Designing a minibinder for the carrier domain of 6-methylsalicylic acid synthase

How do you grip a surface that mixes oily and polar chemistry? This site on the carrier domain of Penicillium terrestre 6-methylsalicylic acid synthase sets a tryptophan, valines and prolines beside a serine, an aspartate and a lysine. A binder has to cover the nonpolar groups without stranding the polar ones away from water.

Target sequence: EYVLVVVKKCVSTTLSIPEDEVDETVALPEMGMDSVMTVNFRMSLQQTLTVSVGPTLVWKYPTVHHLVEYFCQVL

Starting binder, 92 residues: SLISPEDAKRAFARLVSEDGEDADDESFVVERDGRRLTAPEALLELARAPPSEELRRIVRALKRYAEENPPKSEVGRRIARQFLSDYERRLQ

Folding the sequences together gives this model.
Amino acid sequence: EYVLVVVKKCVSTTLSIPEDEVDETVALPEMGMDSVMTVNFRMSLQQTLTVSVGPTLVWKYPTVHHLVEYFCQVL
Amino acid sequence: SLISPEDAKRAFARLVSEDGEDADDESFVVERDGRRLTAPEALLELARAPPSEELRRIVRALKRYAEENPPKSEVGRRIARQFLSDYERRLQ
């Protein structure tokens, strides 16, 4: 539900691309997210979703689709 | 004023092994010279550093370490690949 909207918005903000250009099935590094951006993205997710996540989250769940499934299970 | 190669290796090892463990407490891997850095913070310091011979030595040490100690999991290998490629790109 709102998890998808939040995750896509965080990706959009981190990569500075429009939300409708965020492909939910493409690995975030393939969309241009480097190591610095990945850490910032994780921090943005933690703050917005009010959840503690490990620093390796994005590498465990490298697409928006995977992240949404993960957060839907733990929220 | 970059971290030492030994601190960099310790941070790298901690981060690439976290997917095989649940120890994600972000404990400090650098606690010297008035600095306290977690593993991701230490590696980000290197990712942001301008090219220098000091940085090149650290990156060479990390590459050698990763070759001698291959990450055990696919997630660890993704982390290693991304950070090392980012460093190499910045050193060009």

None of these binders has been made or tested, and all structures and outcomes are computed. Each design alters the running best and is compared with it, beginning with the starting binder.

What does L15->Y/L44->Y do? Binder L15, in helix 1, rests against target P55, while L44 in helix 2 covers target V36 and V39.

Result: The modelled interaction gets weaker, and the binder cannot be placed reliably. Tyrosine may be too bulky or polar for at least one of these spots.

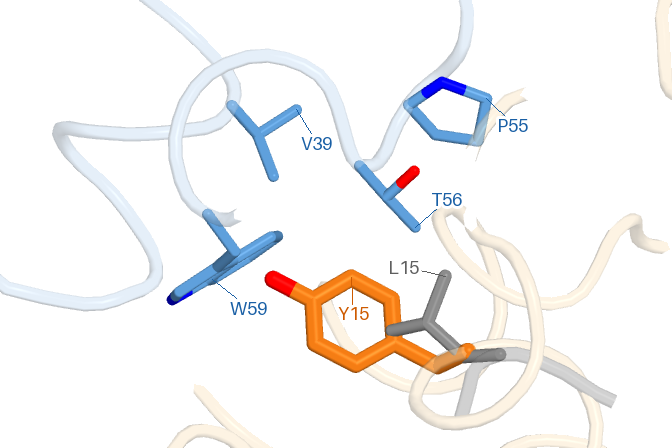
L15->Y overlaid on the earlier pose, with the old side chain gray, the new one orange, and target V39, P55, T56 and W59 blue. These views use one predicted model apiece and draw its polar contacts as dashes; the text goes by what most predictions agree on, which may be fewer bonds.

How does E18->Q/E26->W fare? Both are binder loop positions: E18 has no lasting contact, and E26 grazes target R42 and P55.

Result: Computed binding is about the same, so the running best stands. W26 lies against target R42, M43 and Q46, hydrogen-bonding to Q46 and the V53 backbone. The binder shifts, gaining salt bridges but losing contacts that include R78's bond to the target W59 backbone. The gains and losses may cancel.

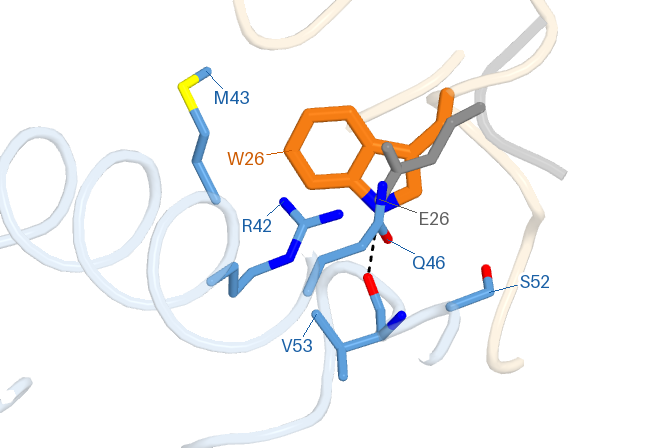
E26->W in the new pose, with target R42, M43, Q46 and V53.

What about E18->I/L44->M/V75->L? Binder E18 has no steady partner, L44 meets target V36 and V39, and V75 in helix 4 sits against target W59 and K60.

Result: A predicted loss, with no dependable pose. The longer side chains at 44 or 75 may fit poorly, but the changes cannot be separated.

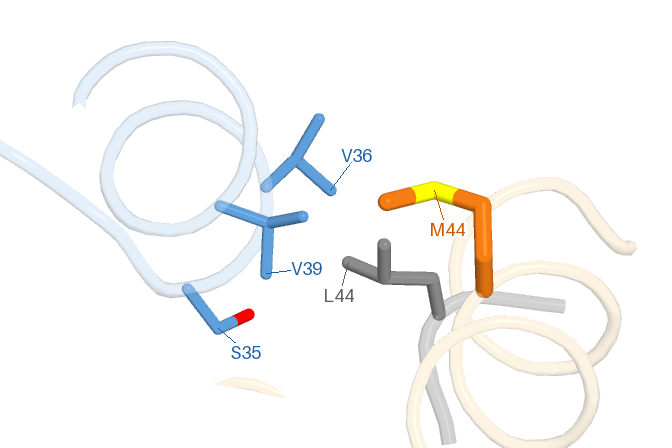
L44->M overlaid near target S35, V36 and V39.

What happens with E26->A, which trims the binder glutamate that brushes target R42 and P55?

Result: Expected affinity hardly moves, and the change is not kept. A26 makes no lasting contact, suggesting that the glutamate contributes little.

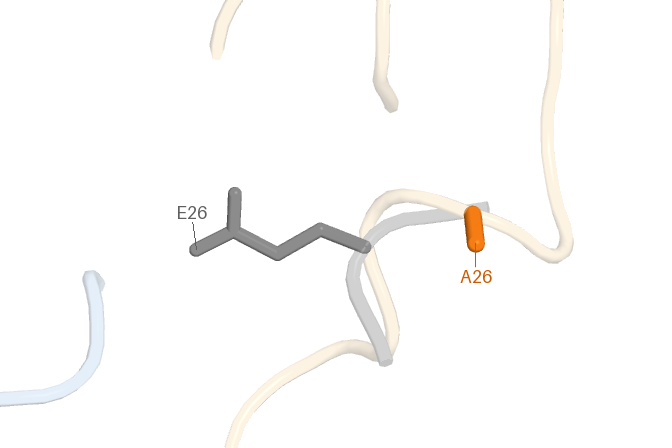
E26->A, with no target residue near enough to draw.

Does the charge reversal R48->E matter? Binder R48, in helix 2, leans on target V36.

Result: The modelled interaction is essentially unchanged, and R48 stays. E48 still touches target V36, and binder L44 adds a contact with target S35. The carbon stem common to both side chains probably matters more than the charge.

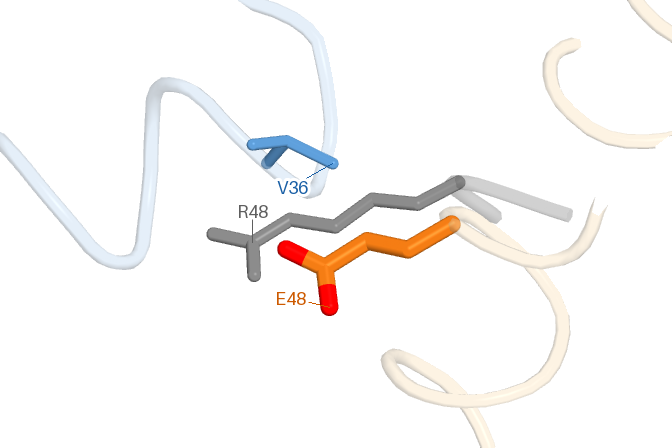
R48->E beside target V36.

What does R78->H do? In helix 4, binder R78 hydrogen-bonds to the backbone of target W59.

Result: Computed binding goes down, and the pose becomes uncertain. Histidine is probably too short to reach the backbone as arginine does.

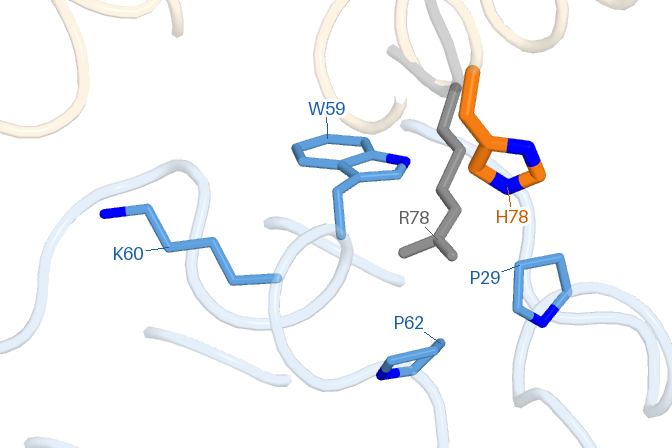
R78->H overlaid near target P29, W59, K60 and P62.

How about D19->W, at a binder loop position with no consistent target contact?

Result: The change is computed to be unfavorable, and no reliable pose emerges. The contacts do not explain why, though a large ring might disturb the loop.

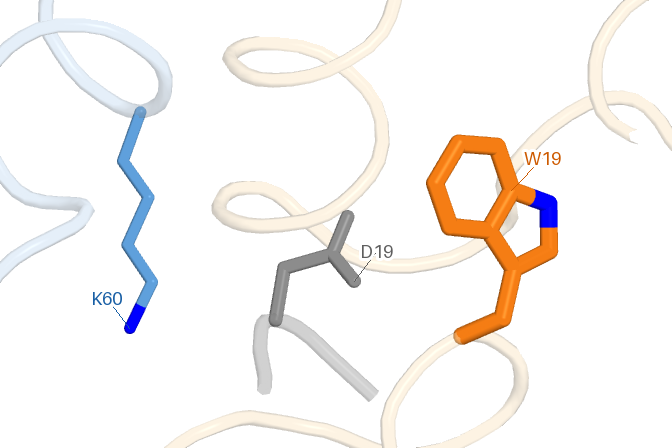
D19->W overlaid near target K60.

What follows from E26->K/D86->V? Binder E26 skims target R42 and P55, while D86 in helix 4 hydrogen-bonds to the backbone and side chain of target S35.

Result: The pair is expected to reduce affinity, and the binder's placement is unclear. Valine's side chain cannot hydrogen-bond to serine, a plausible cause, although the lysine may contribute.

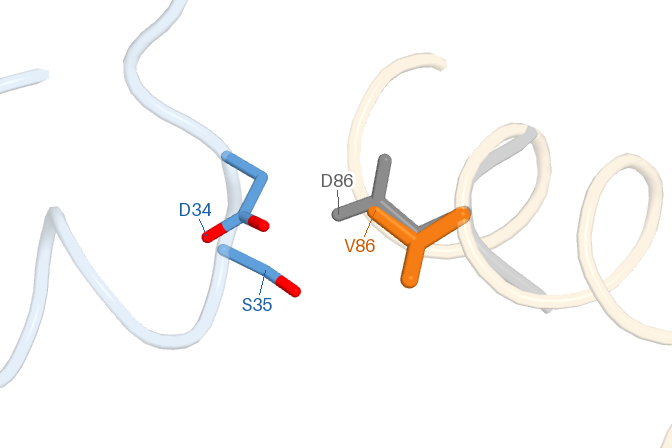
D86->V overlaid near target D34 and S35.

How does E18->D/R78->N/R89->P compare? Of these binder residues, only R78 has a steady contact, its bond to the target W59 backbone.

Result: The modelled interaction weakens, leaving no trustworthy pose. Asparagine may fall short of that backbone, and proline at 89 could distort helix 4.

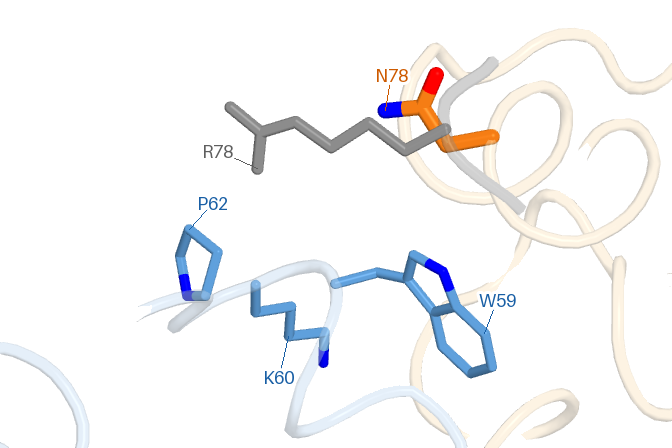
R78->N with target W59, K60 and P62.

What does D86->Q do, putting an amide where the binder's aspartate bonds to target S35?

Result: Computed binding falls, and the complex is poorly defined. Glutamine can form hydrogen bonds, so the site seems to need aspartate's shorter reach, its charge, or both.

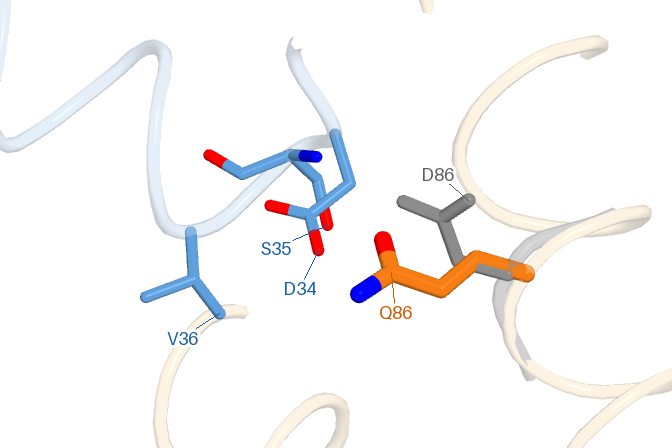
D86->Q overlaid near target D34, S35 and V36.

And D86->A, which gives the same partner of target S35 a methyl side chain?

Result: This too is a predicted loss without a settled pose. Alanine is unlikely to crowd anything, which points to the missing hydrogen bonds.

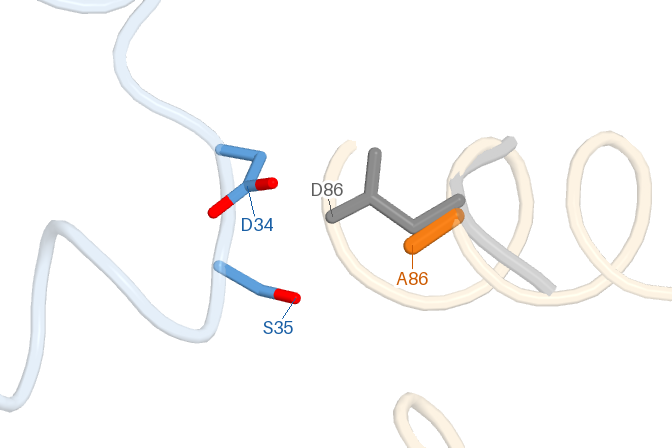
D86->A overlaid near target D34 and S35.

What comes of A47->H/V75->G/R78->F? Binder A47, in helix 2, just reaches target S35 and V36. V75 rests on target W59 and K60, and R78 bonds to that tryptophan's backbone.

Result: The combination is computed to be unfavorable, with no clear docking arrangement. Glycine removes packing and can loosen a helix, phenylalanine lacks a side-chain hydrogen-bond donor, and histidine adds bulk. Any of these could be responsible.

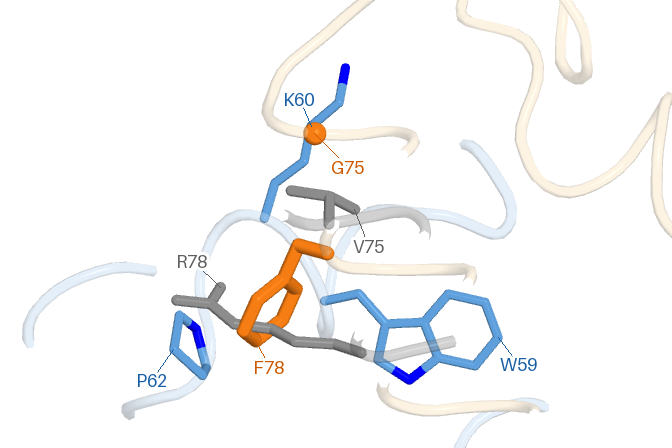
R78->F and V75->G with target W59, K60 and P62.

What does V75->E do, placing an acid where the binder's valine touches target W59 and K60?

Result: It is expected to reduce affinity, and the pose is in doubt. Pairing with the lysine is conceivable, but trading a compact nonpolar group for a charge beside the tryptophan probably costs more.

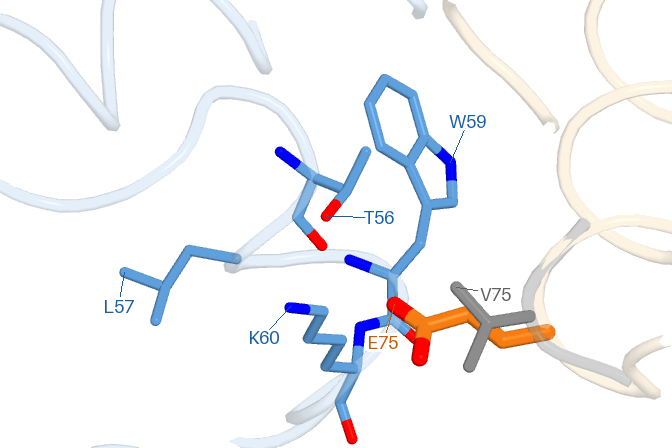
V75->E overlaid near target T56, L57, W59 and K60.

How does L15->M fare, with a flexible chain replacing the binder leucine on target P55?

Result: Computed binding goes up, and this becomes the running best. M15 only grazes target T56, and binder Q82 loses its contact with target S35, so the contacts offer no clear explanation.

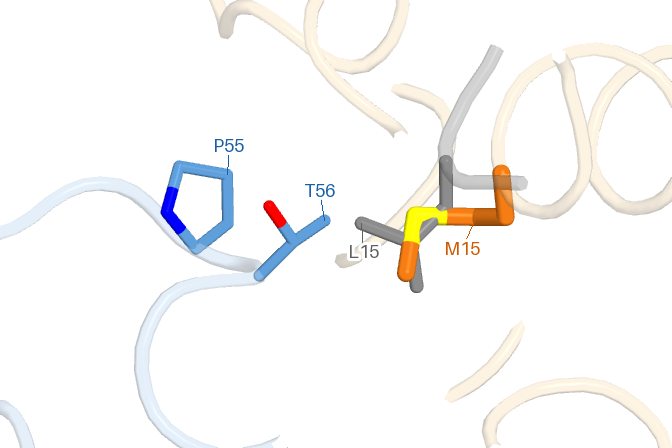
L15->M with target P55 and T56.

What about D19->G/G20->A/Q82->H? The binder's loop residues D19 and G20 have no steady partners. Q82, in helix 4, touches target D34 and W59 and hydrogen-bonds to W59 and the M33 backbone.

Result: Predicted binding stays roughly level, so these changes are left behind. H82 retains those contacts and adds target P29, while A20 brushes target T56. Histidine's ring nitrogens appear able to stand in for the amide.

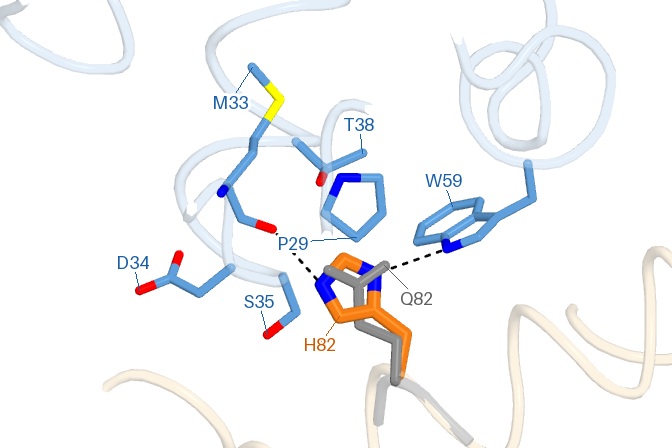
Q82->H with target P29, M33, D34 and W59.

What does K9->V/L44->A do? Binder K9, in helix 1, makes no lasting contact, and in the running best L44 touches target S35, V36 and V39.

Result: The modelled interaction gets stronger, and both changes carry forward. V9 has no steady contact, and A44 still meets target V36 and V39. Binder M15, R48 and Q82 gain contacts with target W59, V36 and S35, respectively. Removing leucine may let the helices settle differently, though an indirect effect of V9 is possible.

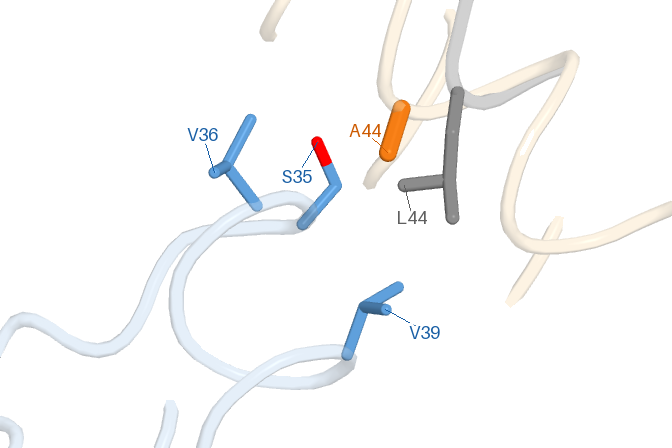
L44->A with target S35, V36 and V39.

How does R78->E/F83->A compare? Binder R78 bonds to the target W59 backbone, and F83, also in helix 4, lies against target S35 and W59.

Result: A large predicted loss, with no credible pose. Glutamate cannot donate a hydrogen bond to a backbone carbonyl, and alanine gives up the aromatic surface. Both probably loosen the hold on the tryptophan, in unknown shares.

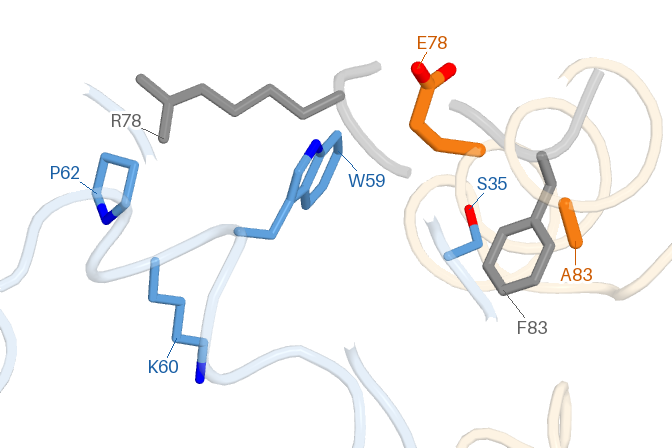
F83->A and R78->E with target S35, W59, K60 and P62.

What happens with D24->A/P40->F/A44->I? The binder's loop residue D24 now has no steady contact. In helix 2, P40 touches target V39 and P55, and A44 touches target V36 and V39.

Result: This design is expected to enhance affinity greatly and becomes the running best. F40 keeps the proline's partners and also reaches target W59, I44 meets target S35 and V39, and A24 has no lasting contact. Binder R78 and D86 gain packing against target W59 and D34, respectively, while M15 leaves target W59 and Q82 loses its bond to target M33. Fuller nonpolar coverage by helix 2 is a likely reason, but no single change can be credited.

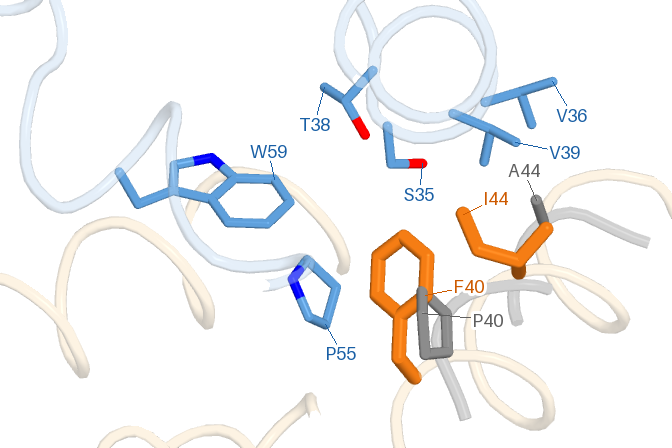
P40->F and A44->I with target S35, V36, V39, P55 and W59.

What does A24->D/R32->V/F83->Y do? Binder A24 and the strand residue R32 lack steady contacts, while F83 presses against target S35 and W59.

Result: Computed binding drops sharply, and the changes are not kept. D24 touches target P55, and V32 has no steady partner. Y83 keeps target S35, but both it and binder F40 lose target W59, and binder Q82 loses target D34 and S35. The added hydroxyl may disrupt packing around the tryptophan, though the other changes could contribute.

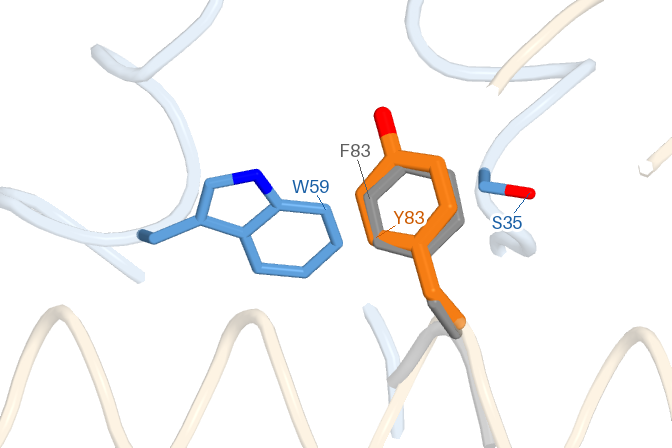
F83->Y with target S35 and W59.

The best design overall carries K9->V/L15->M/D24->A/P40->F/L44->I relative to the start, and its modelled interaction is far stronger, with a confidently predicted interface.

Final sequence: SLISPEDAVRAFARMVSEDGEDAADESFVVERDGRRLTAFEALIELARAPPSEELRRIVRALKRYAEENPPKSEVGRRIARQFLSDYERRLQ

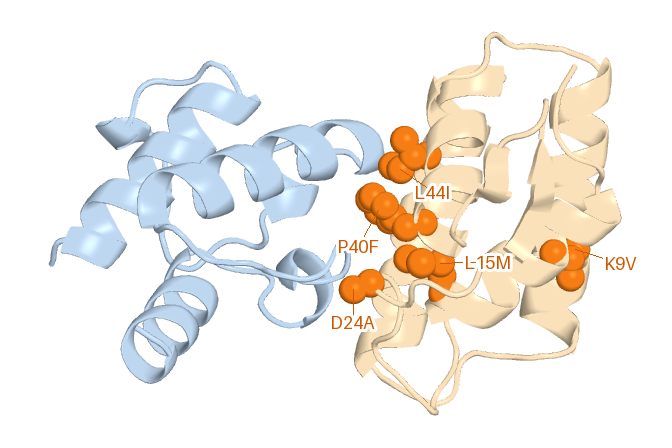
The final complex, with the target pale blue, the binder pale orange and side chains that differ from the start as orange spheres.

The predictions favor a binder that surrounds target W59. Binder F40, V75, I79 and F83 supply nonpolar surface, the long R78 side chain bonds to the tryptophan's backbone, and Q82 hydrogen-bonds to its ring, a role histidine also appears to fill. At target S35 they favor aspartate at binder position 86, despite the like charge of nearby target D34. Glutamine and alanine there are each predicted losses.

Along helix 2, the favored combination is phenylalanine at 40 and isoleucine at 44, which together cover target S35, V39 and P55. Binder position 48 accepts either arginine or glutamate against target V36, and binder E21 forms a salt bridge with target K60. Methionine is preferred to leucine at binder position 15, for unclear reasons.

The predictions argue against shortening binder R78, or placing glutamate at 75 or tryptophan at 19. They also caution against alanine or tyrosine at 83, although those large computed losses come with other changes. Extra loop contacts bring no predicted gain in the design where they come at the expense of existing ones.